A methionine on a loop, next to an isoleucine and beside a set of strands carrying both hydrophobic and charged side chains, marked the modelled binding site on a DUF695 domain-containing protein from Pseudomonadota. A nanobody against this site was mutated stepwise, and each design was compared with the best so far, the incumbent. All structures and mutation effects came from computation, not from experiment.

Target sequence, possibly one domain of the protein: MAQAEDTWTVGKMNIMGKPVIYKFMSQLPDITIQKKLPWLTVISWKYDGSTNNGMPVSSDNKQMIALEDGLEEISGEESIYLPAYTATGNDLKEFVFYISDRDAFIDKLNESLSSHSSYPIEINFYKDEEWSDLTKLLYDFKGS

Starting nanobody sequence: EVQLVESGGGLVQAGGSLRLSCVASGIPFLSGRLAWYRQPPGNERDWVATIVLSDPNYADSVKGRFTVSRDNAKNTLYLQMNSLEPEDTATYYCWDFRYNIWGQGTLVTVSS

The predicted pose of the binder on its target:
Amino acid sequence: MAQAEDTWTVGKMNIMGKPVIYKFMSQLPDITIQKKLPWLTVISWKYDGSTNNGMPVSSDNKQMIALEDGLEEISGEESIYLPAYTATGNDLKEFVFYISDRDAFIDKLNESLSSHSSYPIEINFYKDEEWSDLTKLLYDFKGS
Amino acid sequence: EVQLVESGGGLVQAGGSLRLSCVASGIPFLSGRLAWYRQPPGNERDWVATIVLSDPNYADSVKGRFTVSRDNAKNTLYLQMNSLEPEDTATYYCWDFRYNIWGQGTLVTVSS
Repeated sequence: MAQAEDTWTVGKMNIMGKPVIYKFMSQLPDITIQKKLPWLTVISWKYDGSTNNGMPVSSDNKQMIALEDGLEEISGEESIYLPAYTATGNDLKEFVFYISDRDAFIDKLNESLSSHSSYPIEINFYKDEEWSDLTKLLYDFKGS
Repeated sequence: EVQLVESGGGLVQAGGSLRLSCVASGIPFLSGRLAWYRQPPGNERDWVATIVLSDPNYADSVKGRFTVSRDNAKNTLYLQMNSLEPEDTATYYCWDFRYNIWGQGTLVTVSS
């Protein structure tokens, strides 16, 4: 099957003197895909970065990788969600998605994480039909 | 256009209360990390309060008198200011860490 290659960019910003590392889609998906996925979804993990210049320590990072692995288990459900980026730094880790339906996403997330331990996350949904959040991120890194 | 707009400032007697609001437009959400700063007349901008998700932190000078909160459904950050003192006189700014943007400010004047 002929598919466009998915590409990801890693970028760094210094915000208030501390690093924030982003891993993000290198470009927006086709507009027809964007229209199917109007809900910006942010999974947020506040951690203690005080001993590591705002970055997660090893033990937190191991658990964040475990969560990310579970999130990737639902990646074959592209009619439900598309990963947009992660942001890590200054005591906050964010996993950001665009999804089609909030209840369906939560159901799939719970199914995928059913064998996982609890994670200290908060999940928030925002209507972003124009994909303005990822567009802003791409714009911010365009001039580097 | 991406903007933060503060409101709720004004003139108040010492001992009084005000509630400030910061509303975002042109962005889909206020980020998980938000802050209030203030700039007293002729001085530098000072940190007042930060909220990370639901966890607030305050400058020592405002602890017990000010409360920061957020309403994600309204895309709004709040600062409840009680027991105001003349030294609280300043222009108050909200700041969104994720988008690295500031509001235009709202003036609070506390008279003795």

Residues are numbered sequentially along each chain, without an antibody numbering scheme. All mutations were in the binder.

The first design was F29W+L53K. In CDR1, F29 had rested against target L40, V42 and Y126, while L53 in CDR2 had contacted target S44, L92 and E122. Predicted affinity was far lower than for the starting nanobody, which remained the incumbent. No reliable binding pose emerged. The larger ring may have crowded its hydrophobic patch, or the lysine may have been repelled by nearby target K46.

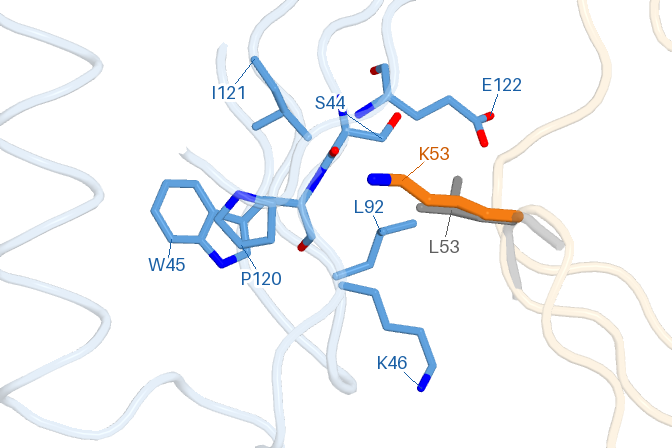
L53K laid onto the earlier pose near target S44, K46, L92 and E122, with the old side chain gray, the new one orange and target residues blue. These views use one predicted model apiece and draw its polar contacts as dashes; the text goes by what most predictions agree on, which may be fewer bonds.

R33T+D55Y replaced a CDR1 arginine that hydrogen-bonded to the backbone of target N90 and a CDR2 aspartate that formed a salt bridge with target K46. The pair was predicted to diminish binding and was dropped. The complex could not be modelled confidently, but threonine lacks the reach of arginine and tyrosine lacks the negative charge, so either polar contact may have been lost.

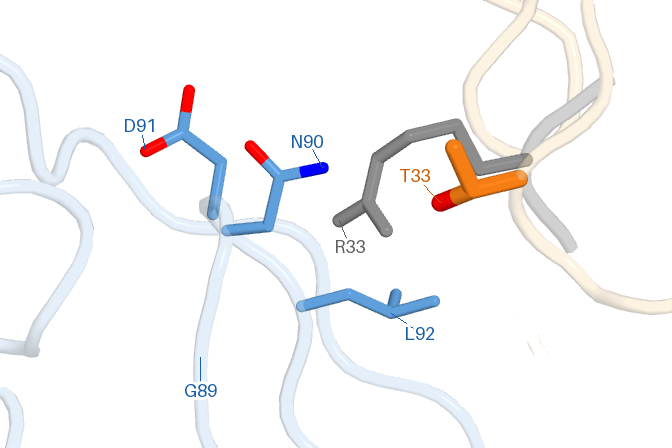
R33T beside target G89, N90, D91 and L92.

In P28A+V52I, the CDR1 proline had touched target L40, D128 and D133, and the CDR2 valine had touched target K46. Predicted affinity was about the same, and the incumbent was kept. A28 made no consistent contact, whereas I52 reached target L92 as well as K46. A loss at one position may have offset a gain at the other.

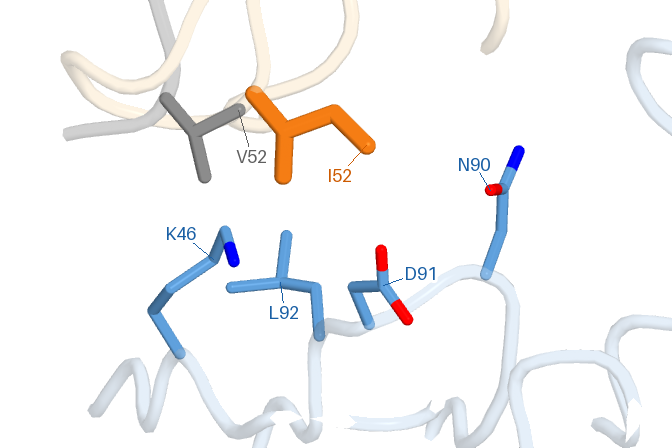
V52I with target K46, N90, D91 and L92.

F29Y+V52I combined the same extension of the valine beside target K46 with a hydroxyl on the ring facing target L40, V42 and Y126. This design was expected to be a stronger binder and became the incumbent. Y29 kept the same neighbours, I52 added target D91 and L92, and binder R33 gained hydrogen bonds to the backbone of target G89 and L92. Closer packing around that loop may have helped, although neither mutation was tested alone.

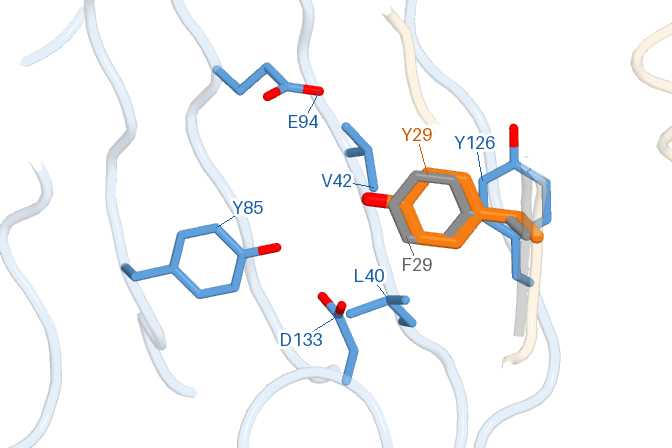
F29Y among target L40, V42, Y85 and Y126.

W95F reduced the size of a CDR3 ring that lay against target M16. It was predicted to boost binding and was carried forward. F95 contacted both I15 and M16 of the target, and the binder framework also engaged, with Y37 meeting target M16 and V2 meeting target K136. The smaller ring probably let the nanobody settle more snugly, even though binder R33 lost some polar contacts.

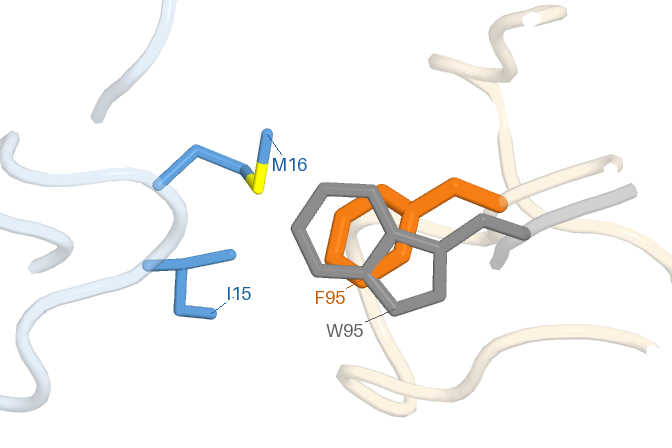
W95F next to target I15 and M16.

R33K+F95H altered the arginine bonded to the backbone of target N90 and the phenylalanine on target I15 and M16. Little change in binding was predicted, so neither mutation was retained. K33 preserved the hydrogen bond and formed a salt bridge with target D91, while H95 kept only target M16. Both replacements may have been adequate, or the salt bridge may have compensated for reduced packing.

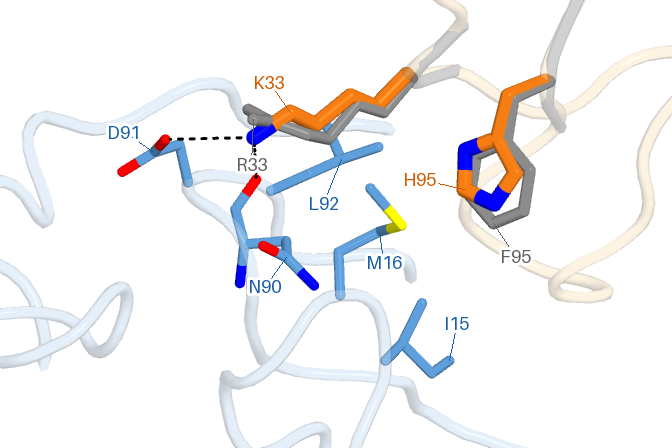
R33K+F95H with target I15, M16, N90 and D91.

Y29D put a short acidic side chain in place of the ring on target L40, V42 and Y126. The result was expected to be a weaker binder, and Y29 stayed. The nanobody adopted a different pose in which D29 only grazed target K136. A carboxylate was presumably unable to cover the hydrophobic patch, suggesting that the ring had helped to orient the binder.

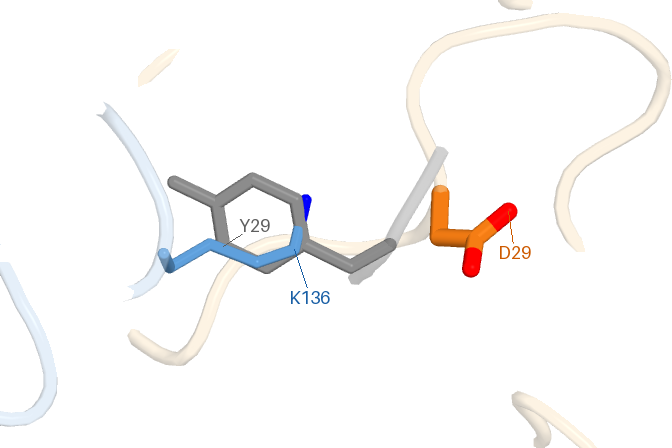
Y29D near target K136, with the old binder laid onto the new pose.

F95S exchanged the ring contacting target I15 and M16 for a small polar group. Predicted affinity was much lower, and the mutation was discarded. S95 had no lasting contact with the target, and elsewhere binder V2 left target K136 and binder R33 lost its hydrogen bond to target N90. Taken with the tryptophan and histidine variants, this suggested that a single ring best fitted against the methionine.

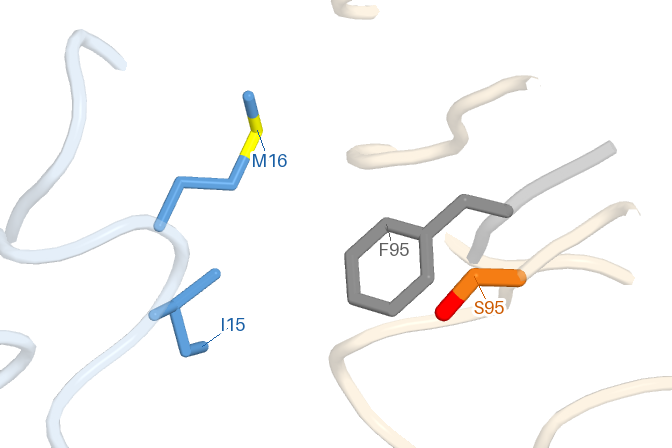
F95S beside target I15 and M16.

The next design, L53R+F97Y, changed the leucine on target S44, L92 and E122 and a CDR3 phenylalanine on target I15 and M16. It was predicted to diminish binding sharply and was not kept. R53 hydrogen-bonded to the backbone of target S44 but no longer touched L92, while Y97 kept its neighbours and added target N90. These contacts did not readily explain so large a loss, though a positive charge near target K46 may have contributed.

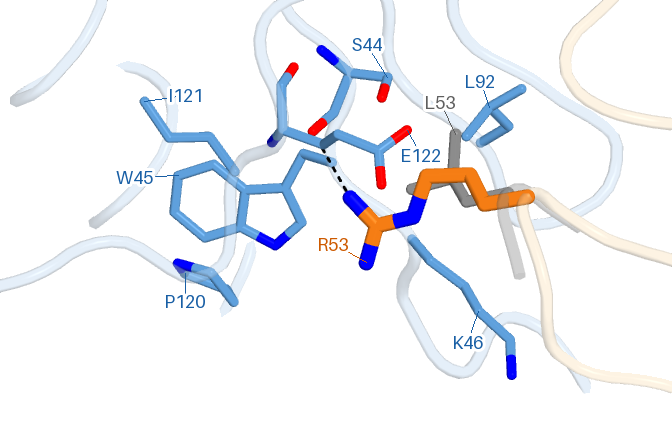
L53R among target S44, K46, L92 and E122.

R33K+L53A paired the lysine substitution at the target N90 contact with truncation of the leucine on target S44, L92 and E122. Predicted affinity was essentially unchanged, and the incumbent stood. K33 again bridged to target D91, and A53 only brushed target S44 and E122. New hydrogen bonds from binder Y29 to target Y85 and from binder S54 to target E122 may have made up for the missing leucine.

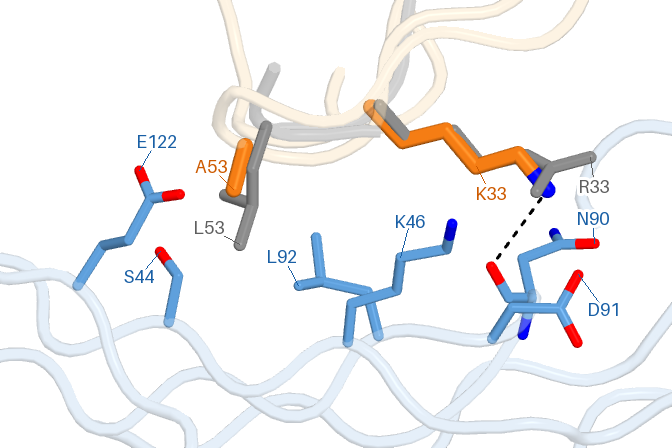
R33K+L53A with target S44, N90, D91, L92 and E122.

I52E+L53F changed adjacent CDR2 residues, the isoleucine on target K46 and L92 and the leucine on target S44, L92 and E122. This design was expected to be a far weaker binder and was set aside. E52 formed a salt bridge with target K46 but gave up L92, while F53 kept the leucine's partners. Binder P28 and Y29 lost contact with target L40 and V42, respectively, so the added charge or bulk may have disturbed the seating of CDR1.

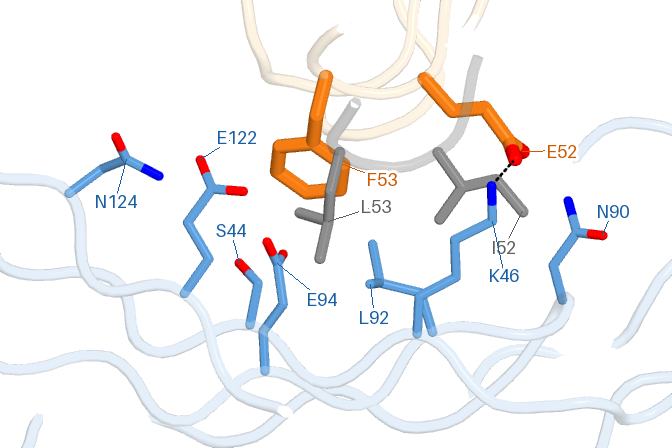
I52E+L53F near target S44, K46, L92 and E122.

R98H+Y99R altered CDR3. R98 had contacted target Y22 and L137, hydrogen-bonded to target Y85 and formed a salt bridge with target D133. Y99 had hydrogen-bonded to that aspartate and leaned on target K136. Predicted affinity was higher, making this design the incumbent. H98 nestled against target V20, A87 and L92 and hydrogen-bonded to target E94, to the backbone of target G89 and L92, and through its own backbone to target Y22. R99 took over the salt bridge. The mutations plausibly cooperated, with a compact polar ring filling a partly hydrophobic niche while the arginine kept target D133 paired.

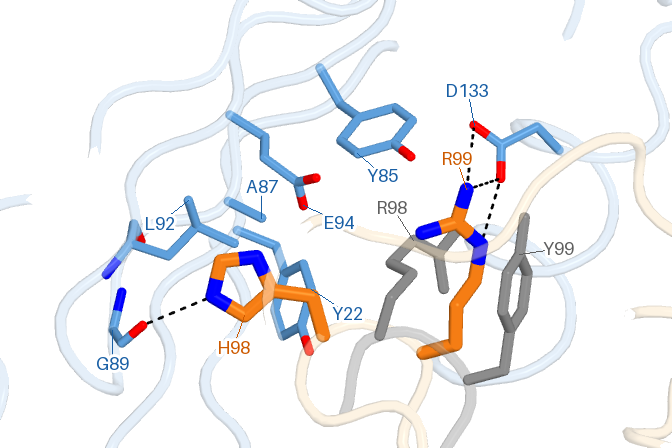
R98H+Y99R with target Y22, A87, G89, L92, E94 and D133.

In G26A+I52Y, the CDR1 glycine had made only marginal contact with target S132, and the isoleucine had sat against target K46 and L92. The combination was predicted to diminish binding greatly and was rejected. No dependable pose was obtained. Tyrosine may have been too large for the space at position 52, although a need for glycine's flexibility at position 26 could not be excluded.

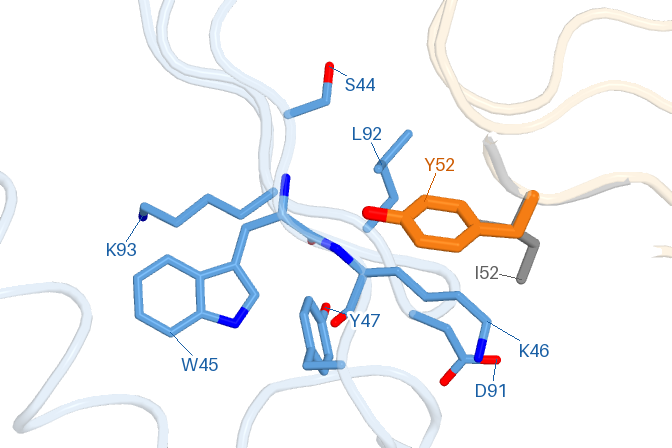
I52Y laid onto the earlier pose near target K46, D91 and L92.

G32S+L53D replaced a CDR1 glycine whose backbone hydrogen-bonded to target E94 and the leucine now touching target S44, K46, L92 and E122. Predicted affinity was far lower, leaving the incumbent in place. The binder could not be positioned with confidence. Aspartate may have been repelled by target E122, or the serine side chain may have obstructed the close backbone approach.

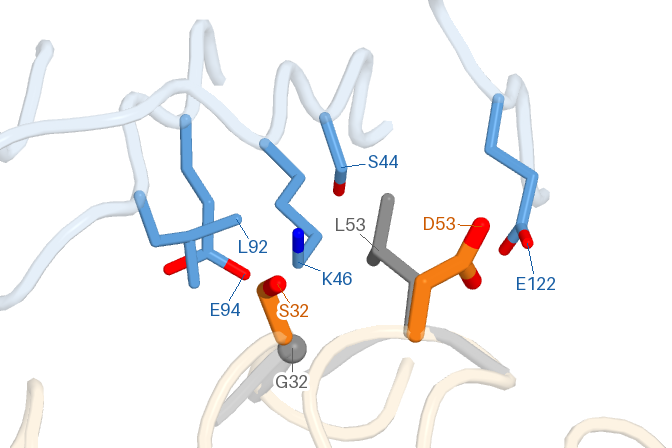
G32S+L53D laid onto the earlier pose near target S44, K46, L92, E94 and E122.

G26N+D55E added a side chain to the glycine skirting target S132 and lengthened the aspartate paired with target K46. The design was expected to be a weaker binder and was not adopted. N26 remained at the fringe and E55 kept the salt bridge, so the contacts did not explain the decline.

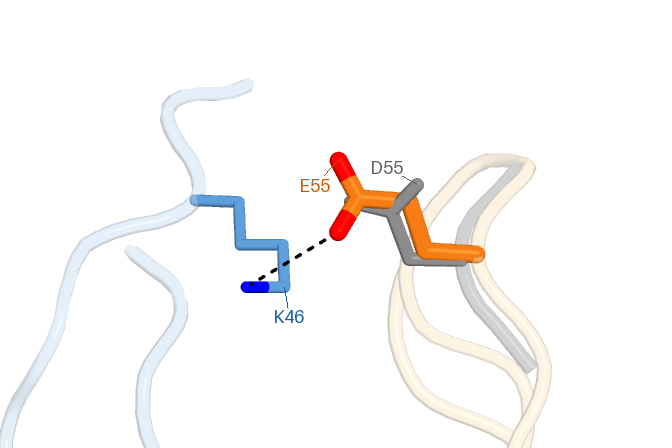
D55E beside target K46.

The best design overall was F29Y+V52I+W95F+R98H+Y99R. Its interface was modelled with confidence, and its predicted affinity was far higher than that of the starting nanobody.

Final sequence: EVQLVESGGGLVQAGGSLRLSCVASGIPYLSGRLAWYRQPPGNERDWVATIILSDPNYADSVKGRFTVSRDNAKNTLYLQMNSLEPEDTATYYCFDFHRNIWGQGTLVTVSS

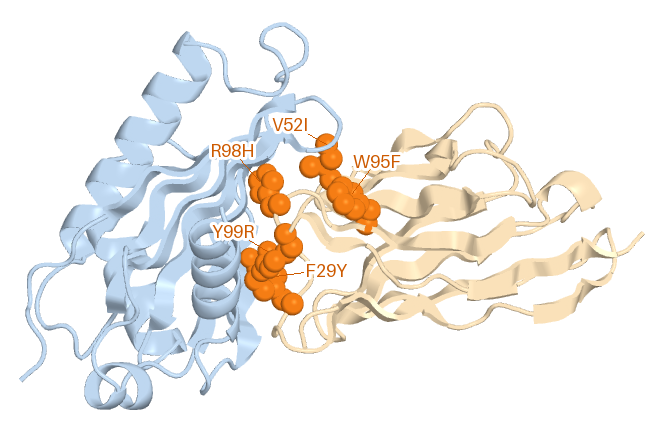
The whole final complex, with the target pale blue, the binder pale orange and side chains that differ from the start as orange spheres.

Overall, the predictions favored an aromatic residue at binder position 29 against target L40, V42 and Y126, and a single ring such as phenylalanine at position 95 against target M16. They also favored the pairing of binder H98, in the niche around target A87, L92 and E94, with binder R99 opposite target D133. Around target K46 and L92, the preferred arrangement had aliphatic residues at binder positions 52 and 53 and aspartate at 55, although alanine at 53 was tolerated alongside R33K. Either arginine or lysine at binder position 33 suited the target loop at N90 and D91.

The predictions argued most directly against small polar replacements for the rings at binder positions 29 and 95. Charged or aromatic residues at 52 or 53 always accompanied large predicted losses, and designs replacing binder G26 or G32 also fared worse, but each of these came with a second mutation. A new salt bridge or hydrogen bond did not by itself ensure higher predicted affinity, particularly where hydrophobic packing was given up.